The binder covers a surface of a YCII-related domain-containing protein from the Terrabacteria group that runs along a helix, through a loop and onto a strand. This surface mixes nonpolar patches with charged side chains and accessible backbone. The binder is a 64-residue minibinder that lays two helices against it.

Target sequence: MKYLFLLYGTPLDEQSAEEQRETYTAYKAANEALAKAGVLIDCAPLQPVSASTTVQVRDGETLLTDGPAAEIKEHFGGYTLVECADLDEALRWAALMPAANGGSVEVRPLVPVEVPA

Starting binder: SAEFERFRRRQAPAFDPLLRNLLRMGGLSEEEKREMMREFADYMADIREAFEARDRRRRRARAS

The two are predicted to dock like this:
């Protein structure tokens, strides 16, 4: 079963240079542990929310708004994708992510899909 | 592997704002920057090996 970890941490612009180095080191360690256990599929950091654009189509017209969609948390900084046996295992892995320690990790199961041969 | 190559691209300094910020900080010497890049290369090598080991296990499981 695949699970998406939505990582909500302290924004980079609120961290000192030393705090940023510590955060990077902690994410490297967590990702190595996930990879060695064979559960890591993918991960990516996101650019700051100030770099986002929201796209809508209304009455056939494309509307572009600078910034995130309404109600998106400002601290959404990245994701991790894992494959493991069940939700209990996924939650144990999520607890190792640095975002869980000072922020939050939202764990969302993926809808199962068949992979074509 | 293709899975590792996709993973690696997302970790590159051009696309990781945390690593990019660390490399651009004015307080780092050239020696410190080289060390950070060596650490990044070692980290990528460790992840590559883990992905390759998983691929070998998956192939063996399929063959049995």
């Amino acid at each position: 079963m695949k699970y998406l970890f939505l990582l909500y941490g302290t924004p980079l612009d609120e961290q000192s240079a030393e705090e940023q180095r510590e955060t990077y080191t902690a994410y490297k360690a967590a990702n190595e542990a996930l990879a060695k256990a064979g559960v890591l599929i993918d991960c990516a950091p996101l650019q700051p929310v100030s770099a986002s654009t929201t796209v809508q189509v209304r009455d056939g017209e494309t509307l572009l708004t600078d910034g995130p969609a309404a109600e998106i948390k400002e601290h959404f900084g990245g994701y991790t994708l894992v494959e493991c046996a069940d939700l209990d295992e996924a939650l144990r892995w999520a607890a190792l992510m640095p975002a869980a320690n000072g922020g939050s990790v939202e764990v969302r199961p993926l809808v199962p899909v068949e992979v074509p041969a | 592997s293709a899975e590792f190559e996709r993973f690696r691209r997302r970790q590159a300094p051009a696309f990781d704002p945390l690593l990019r910020n660390l490399l651009r900080m004015g307080g780092l010497s050239e020696e410190e920057k080289r060390e950070m890049m060596r650490e990044f290369a070692d980290y990528m090598a460790d992840i590559r090996e883990a992905f390759e080991a998983r691929d070998r296990r998956r192939r063996r499981a399929r063959a049995s």

All structures and binding outcomes here are computed, and none has been tested by experiment.

In the starting model, the binder's first helix meets the target's strand through Phe7, Arg10 and Gln11, then reaches the target's helix through Leu18, Leu19, Leu22 and Met25. The second helix sets Tyr43, Asp46, Ile47, Ala50, Phe51 and Arg54 along the target from Lys28 to Leu40. Each trial makes one or more swaps in the parent, meaning the best design so far. Swaps always refer to binder residues.

In the first trial, Leu22 to Met together with Glu39 to Tyr lowers predicted binding. The parent's Leu22 rests against target Gln20, Arg21 and Tyr24, while its Glu39 only grazes target Lys28. The variant has no reliable placement on the target. Flexible methionine may fill the site less well than branched leucine, but the tyrosine could equally be responsible.

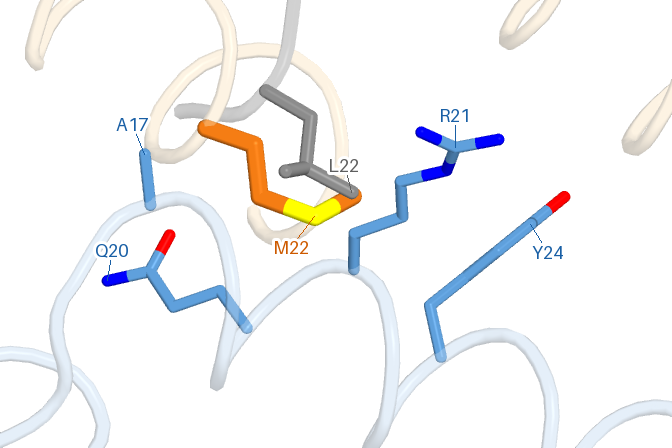
Leu22 to Met beside target Ala17, Gln20, Arg21 and Tyr24, with the old side chain gray, the new one orange and the target's residues blue. Dashes in these pictures mark polar contacts in a single prediction; some don't hold up in repeat predictions, and the text doesn't count them.

When Asp42 to Glu is introduced on the second helix, predicted binding is essentially unchanged. Neither side chain keeps a steady contact with the target, so a slightly longer acid presumably has little to gain or lose. The parent stays.

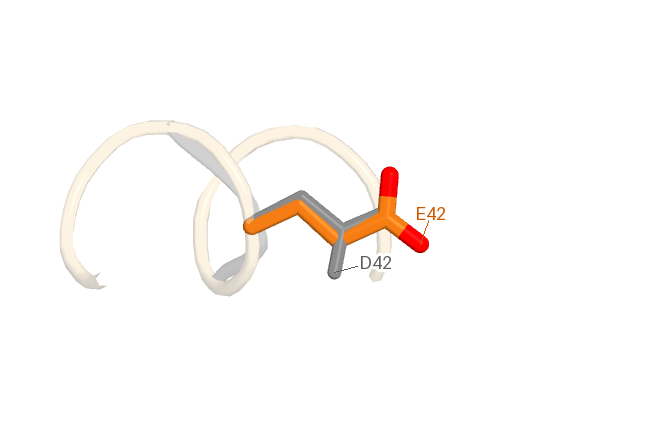
Asp42 to Glu, with no target residue near enough to draw.

Asp16 to Met is worth a look, because it leaves modelled binding about where it was. The aspartate lies against target Pro45, whereas methionine finds no lasting partner, and binder Pro17 also loses its contact with target Gln47. These first-helix contacts appear dispensable, but the swap offers no gain and is dropped.

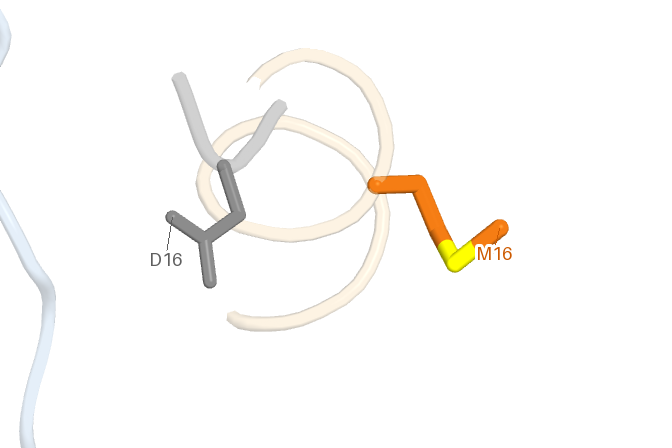
Asp16 to Met, with the old binder laid onto the new pose and no target residue close enough to draw.

The variant combining Phe7 to Met and Leu18 to Glu has a lower estimated affinity than the parent. Phe7 covers target Leu40 and Cys43, and Leu18 sits against target Leu12 and Tyr24. With both replaced, the binder's position becomes uncertain. Losing a ring and putting a charge against a nonpolar patch are both plausible costs, which this trial cannot separate.

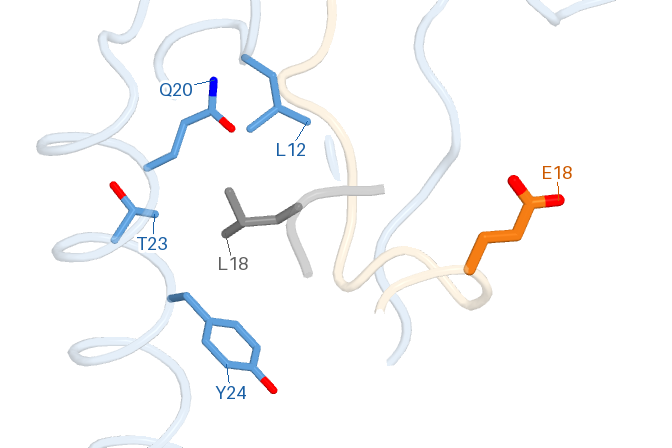
Leu18 to Glu, laid onto the parent's pose, near target Leu12, Gln20, Thr23 and Tyr24.

Setting Asn21 to Arg plus Phe51 to Tyr against the parent, the predicted advantage goes to the parent. Asn21 just brushes target Leu12 and Gln20, and Phe51 leans on target Leu40. No dependable pose emerges for the variant. Arginine may be too long for its site, or the new hydroxyl may sit poorly beside leucine.

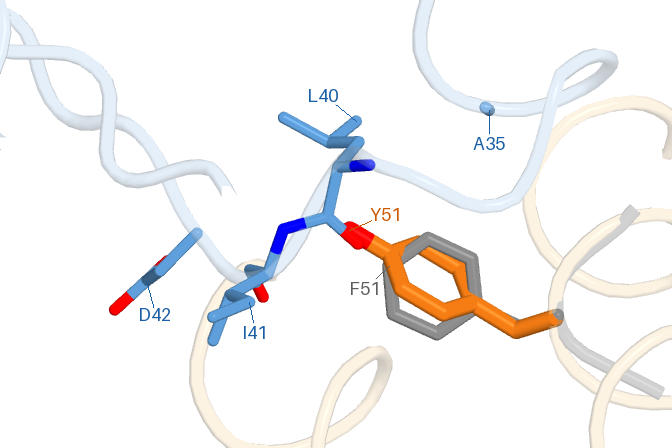
Phe51 to Tyr, laid onto the parent's pose, near target Ala35, Leu40, Ile41 and Asp42.

Put simply, Ile47 to Thr is predicted to make the binder stick less tightly. Isoleucine lies against target Glu32 in the middle of the second helix's footprint, and the threonine variant cannot be placed with confidence. Threonine is smaller and more polar, so it may give up packing that this particular parent needs.

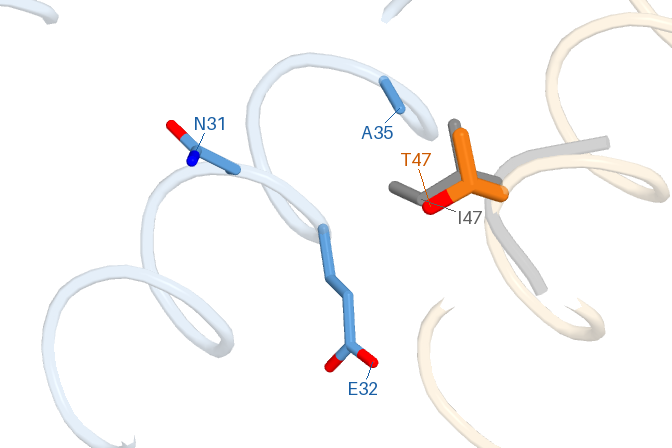
Ile47 to Thr beside target Asn31, Glu32 and Ala35.

Here Phe7 to Tyr with Arg20 to Tyr lowers predicted binding, and the pose is again unresolved. Binder Arg20 has no steady target contact, which directs suspicion toward the hydroxyl added where Phe7 meets target Leu40 and Cys43. That remains an inference, since a residue away from the interface can still affect the binder's own fold.

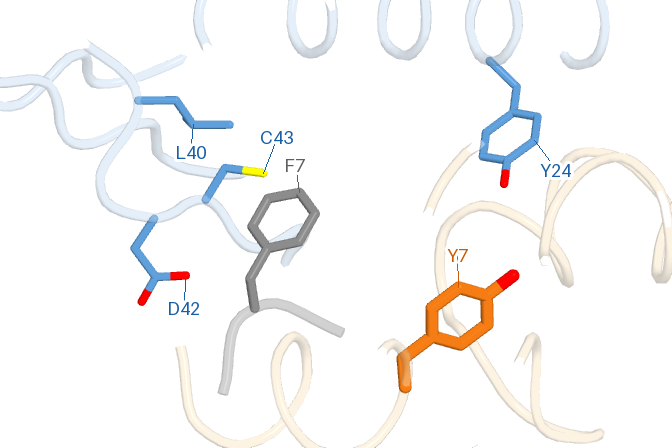
Phe7 to Tyr, laid onto the parent's pose, near target Tyr24, Leu40, Asp42 and Cys43.

When Arg54 to Met and Arg58 to Trp enter the parent, computed binding weakens. Arg54 rests on target Gly38 and hydrogen-bonds to the backbone of Gly38 and Leu40, while Arg58 only skims target Glu83. The variant finds no trustworthy pose. Methionine's side chain cannot donate those hydrogen bonds, a likely loss, although the bulky tryptophan may also matter.

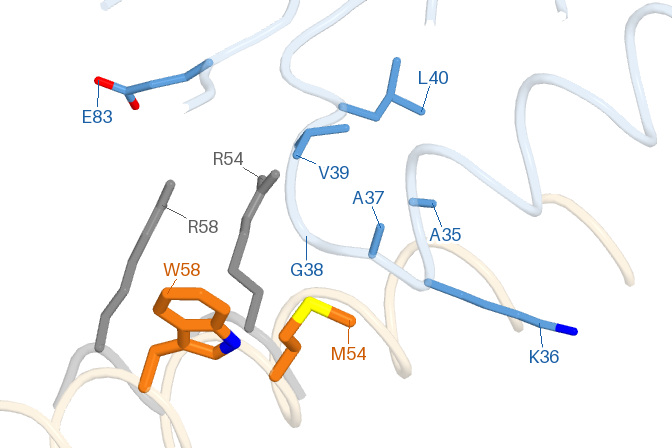
Arg54 to Met and Arg58 to Trp, laid onto the parent's pose, by target Ala35 through Leu40 and Glu83.

The pairing of Asp42 to Glu and Asp46 to Val deserves a look, because it improves predicted binding. Binder Asp46 holds a negative charge close to target Glu32, and valine packs against that same glutamate instead. Binder Ala50 loses its contact with target Lys36, and binder Glu42 still has no steady partner. Since Asp42 to Glu alone made little difference, the gain most likely comes from valine replacing repulsion with packing. Both swaps carry forward into the new parent.

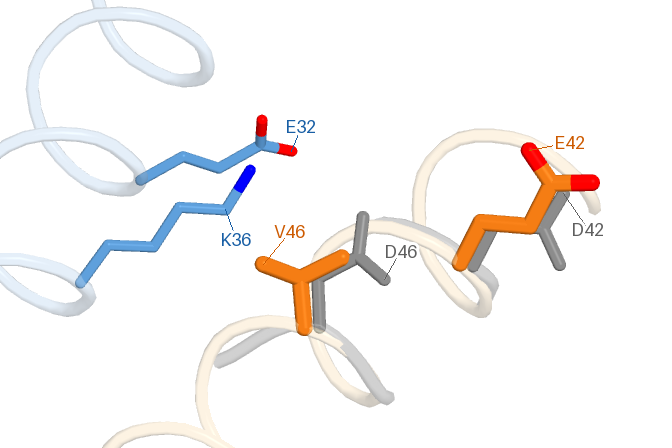
Asp46 to Val and Asp42 to Glu, with target Glu32 and Lys36.

The Ala50 to Tyr variant's affinity is estimated to be far lower than that of the new parent. Alanine's methyl group sits against target Ala35, and with tyrosine there is no convincing pose. Two facing alanines let helices approach closely, so a large ring probably forces them apart.

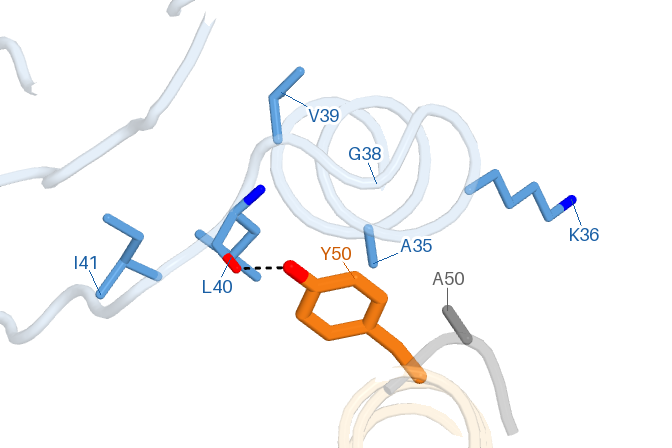
Ala50 to Tyr beside target Ala35, Lys36 and Gly38 through Ile41.

Comparing Phe7 to Leu plus Asn21 to Asp with the parent gives the parent a large predicted advantage. In this parent, Phe7 spans target Leu40, Asp42 and Cys43, and Asn21 hydrogen-bonds to target Gln20. The variant's placement is unreliable. Leucine lacks the ring's broad face, and aspartate exchanges a hydrogen-bond donor for a negative charge, so either could contribute.

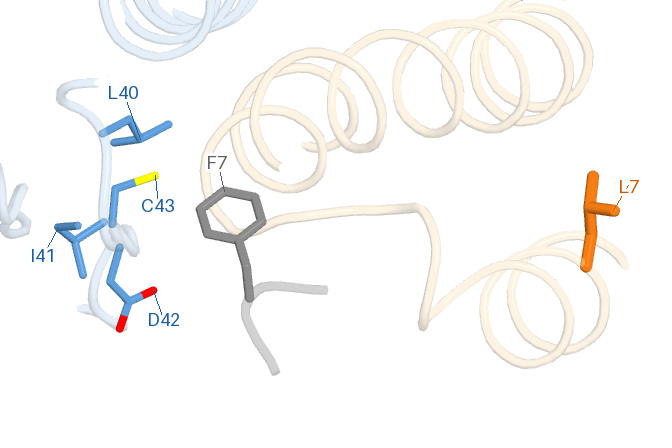
Phe7 to Leu, laid onto the parent's pose, near target Leu40, Ile41, Asp42 and Cys43.

In short, Phe15 to His with Glu39 to Asp is expected to leave the binder sticking about as before. Phe15 lies against target Tyr24, a contact that histidine does not keep. Glu39 forms a salt bridge with target Lys28, whereas the shorter aspartate only grazes Lys28 and Tyr24. Neither interaction seems essential, and the parent is retained.

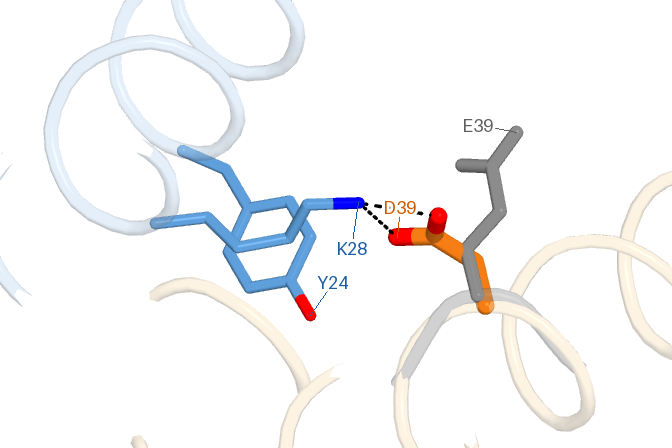
Glu39 to Asp beside target Tyr24 and Lys28.

Here Asn21 to Asp with Val46 to Asp reduces predicted binding and leaves the pose in doubt. The first swap alters the hydrogen-bond partner of target Gln20, and the second returns an acid to the neighbourhood of target Glu32. Renewed repulsion fits the earlier result at position 46, but Asp21 may share the blame.

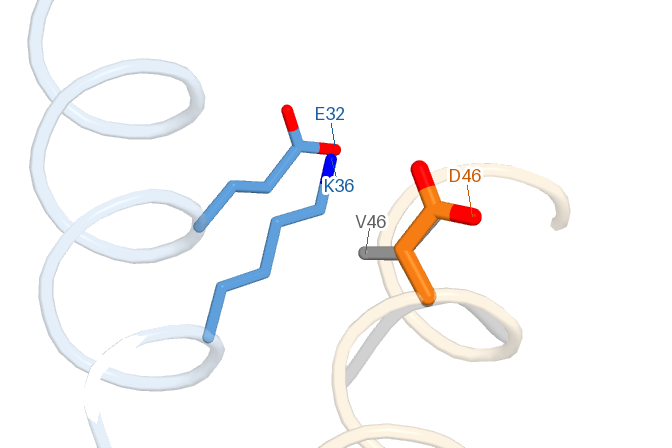
Val46 to Asp beside target Glu32 and Lys36.

When Ile47 to Thr is introduced again, now into the parent carrying Glu42 and Val46, predicted binding is essentially unchanged. Threonine touches target Glu32 and Ala35 just as isoleucine does. Elsewhere, binder Arg10 gains a hydrogen bond to target Tyr79, and binder Leu18 meets target Thr23. Binder Phe7 and Arg10 stop packing against target Asp42, and binder Gln11 loses its hydrogen bond to the backbone of target Cys43. The same swap was costly earlier, so perhaps neighbouring Val46 now supplies enough support to tolerate it. Isoleucine stays.

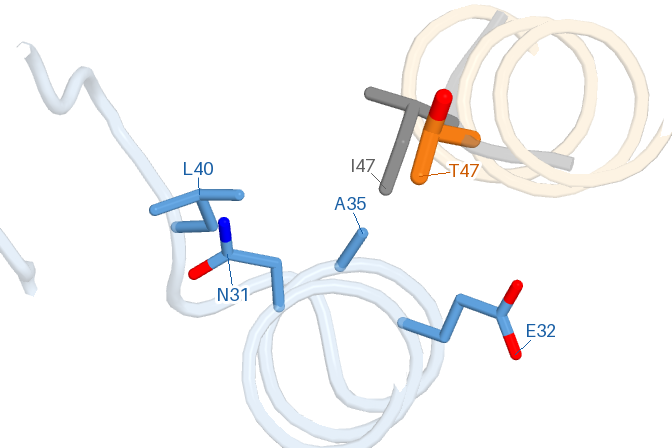
Ile47 to Thr beside target Asn31, Glu32, Ala35 and Leu40.

Met25 to Asn merits a look, because it hardly moves computed binding. Methionine reaches target Ala17 and Gln20, while the shorter, polar asparagine scarcely reaches Ala17. Packing at this edge of the site apparently contributes little, and the swap is not kept.

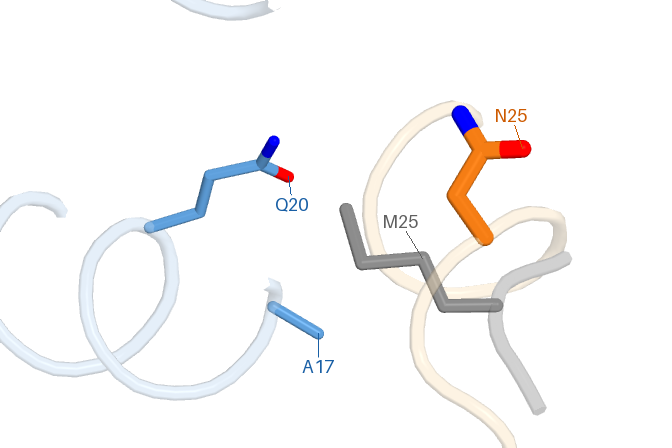
Met25 to Asn beside target Ala17 and Gln20.

The variant with Ala50 to Tyr and Arg58 to Lys has a far lower estimated affinity than the parent, with no settled pose. Arg58 forms a salt bridge to target Glu83 in this parent, and lysine at least preserves the charge. Tyrosine opposite target Ala35 was already very costly alone, so it is enough to explain the drop, and lysine's own effect remains unknown.

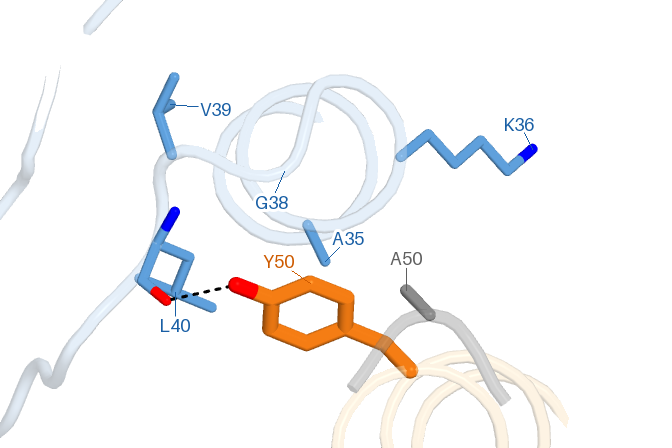
Ala50 to Tyr beside target Ala35, Lys36, Gly38, Val39 and Leu40.

Between the parent and the combination of Val46 to Arg and Ile47 to Arg, the prediction strongly favors the parent. Both original side chains lie against target Glu32, and Ile47 also meets target Ala35. Positive charge might seem a natural match for glutamate, yet the variant cannot be docked with any certainty. Two long, charged side chains may simply not fit where the helices meet so closely.

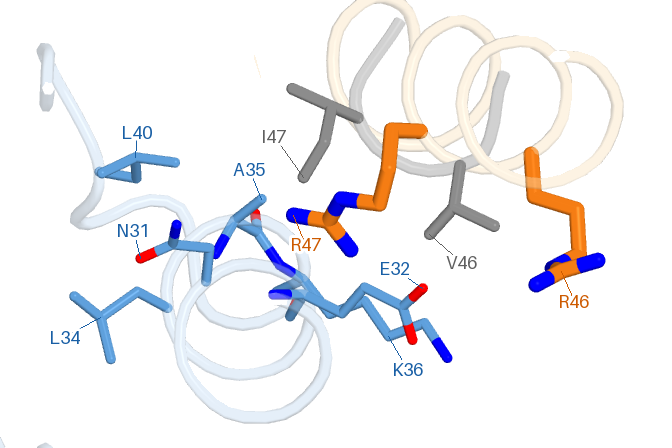
Val46 to Arg and Ile47 to Arg, laid onto the parent's pose, near target Asn31, Glu32, Ala35, Lys36 and Leu40.

Put simply, Pro17 to Tyr is predicted to make the binder stick much more tightly. In this parent proline only brushes target Gln47, whereas tyrosine packs against both Gln47 and Leu12. Nearby contacts shift too: binder Leu22 gains target Ala17, binder Met25 gains target Ser16, and binder Glu32 forms a salt bridge with target Arg21. Binder Leu19 and Leu22 both leave target Tyr24. The ring plausibly covers surface that proline could not reach, and restoring a backbone NH may also let the first helix settle differently. The swap is kept.

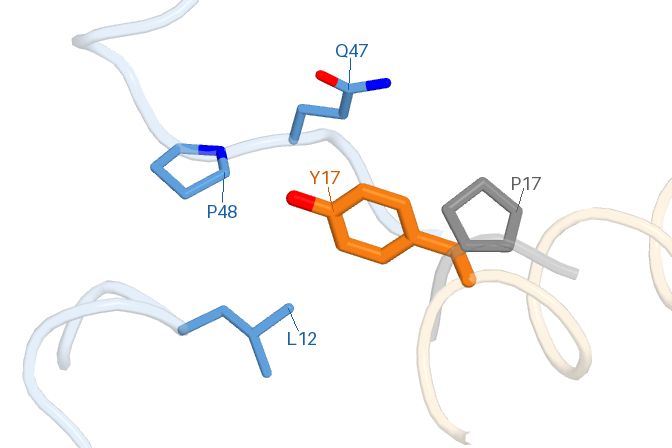
Pro17 to Tyr beside target Leu12, Gln47 and Pro48.

The best design overall carries Pro17 to Tyr, Asp42 to Glu and Asp46 to Val. Its interface is modelled with confidence, and its predicted binding is far better than that of the starting binder.

Final binder: SAEFERFRRRQAPAFDYLLRNLLRMGGLSEEEKREMMREFAEYMAVIREAFEARDRRRRRARAS

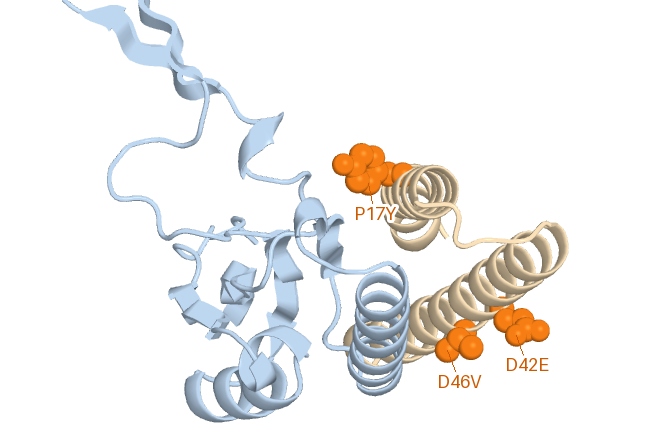
The final complex, with the target pale blue, the binder pale orange and the side chains that differ from the start as orange spheres.

On the binder's first helix, the predictions favor an aromatic ring at position 17, bridging target Leu12 and Gln47. They also support keeping Phe7 over target Leu40, Asp42 and Cys43, nonpolar Leu18 against target Tyr24, Leu22 along target Ala17, Gln20 and Arg21, and the amide of Asn21 beside target Gln20. Evidence for those four is less direct, because each was changed only alongside another swap. Binder positions 15, 16, 25, 39 and 42 tolerate the replacements tried.

On the second helix, the predictions favor compact, uncharged side chains facing target Glu32 and Ala35: valine at 46, isoleucine at 47 (threonine is tolerated in the parent with Val46) and alanine at 50. Binder Arg54 seems worth keeping as a donor to the backbone of target Gly38 and Leu40. Binder Tyr43 hydrogen-bonds to target Asn31, and binder Arg10 forms a salt bridge with target Asp42, though neither was varied. The features to avoid, by these predictions, are an acid at binder position 46, paired arginines at 46 and 47, and a bulky ring at 50.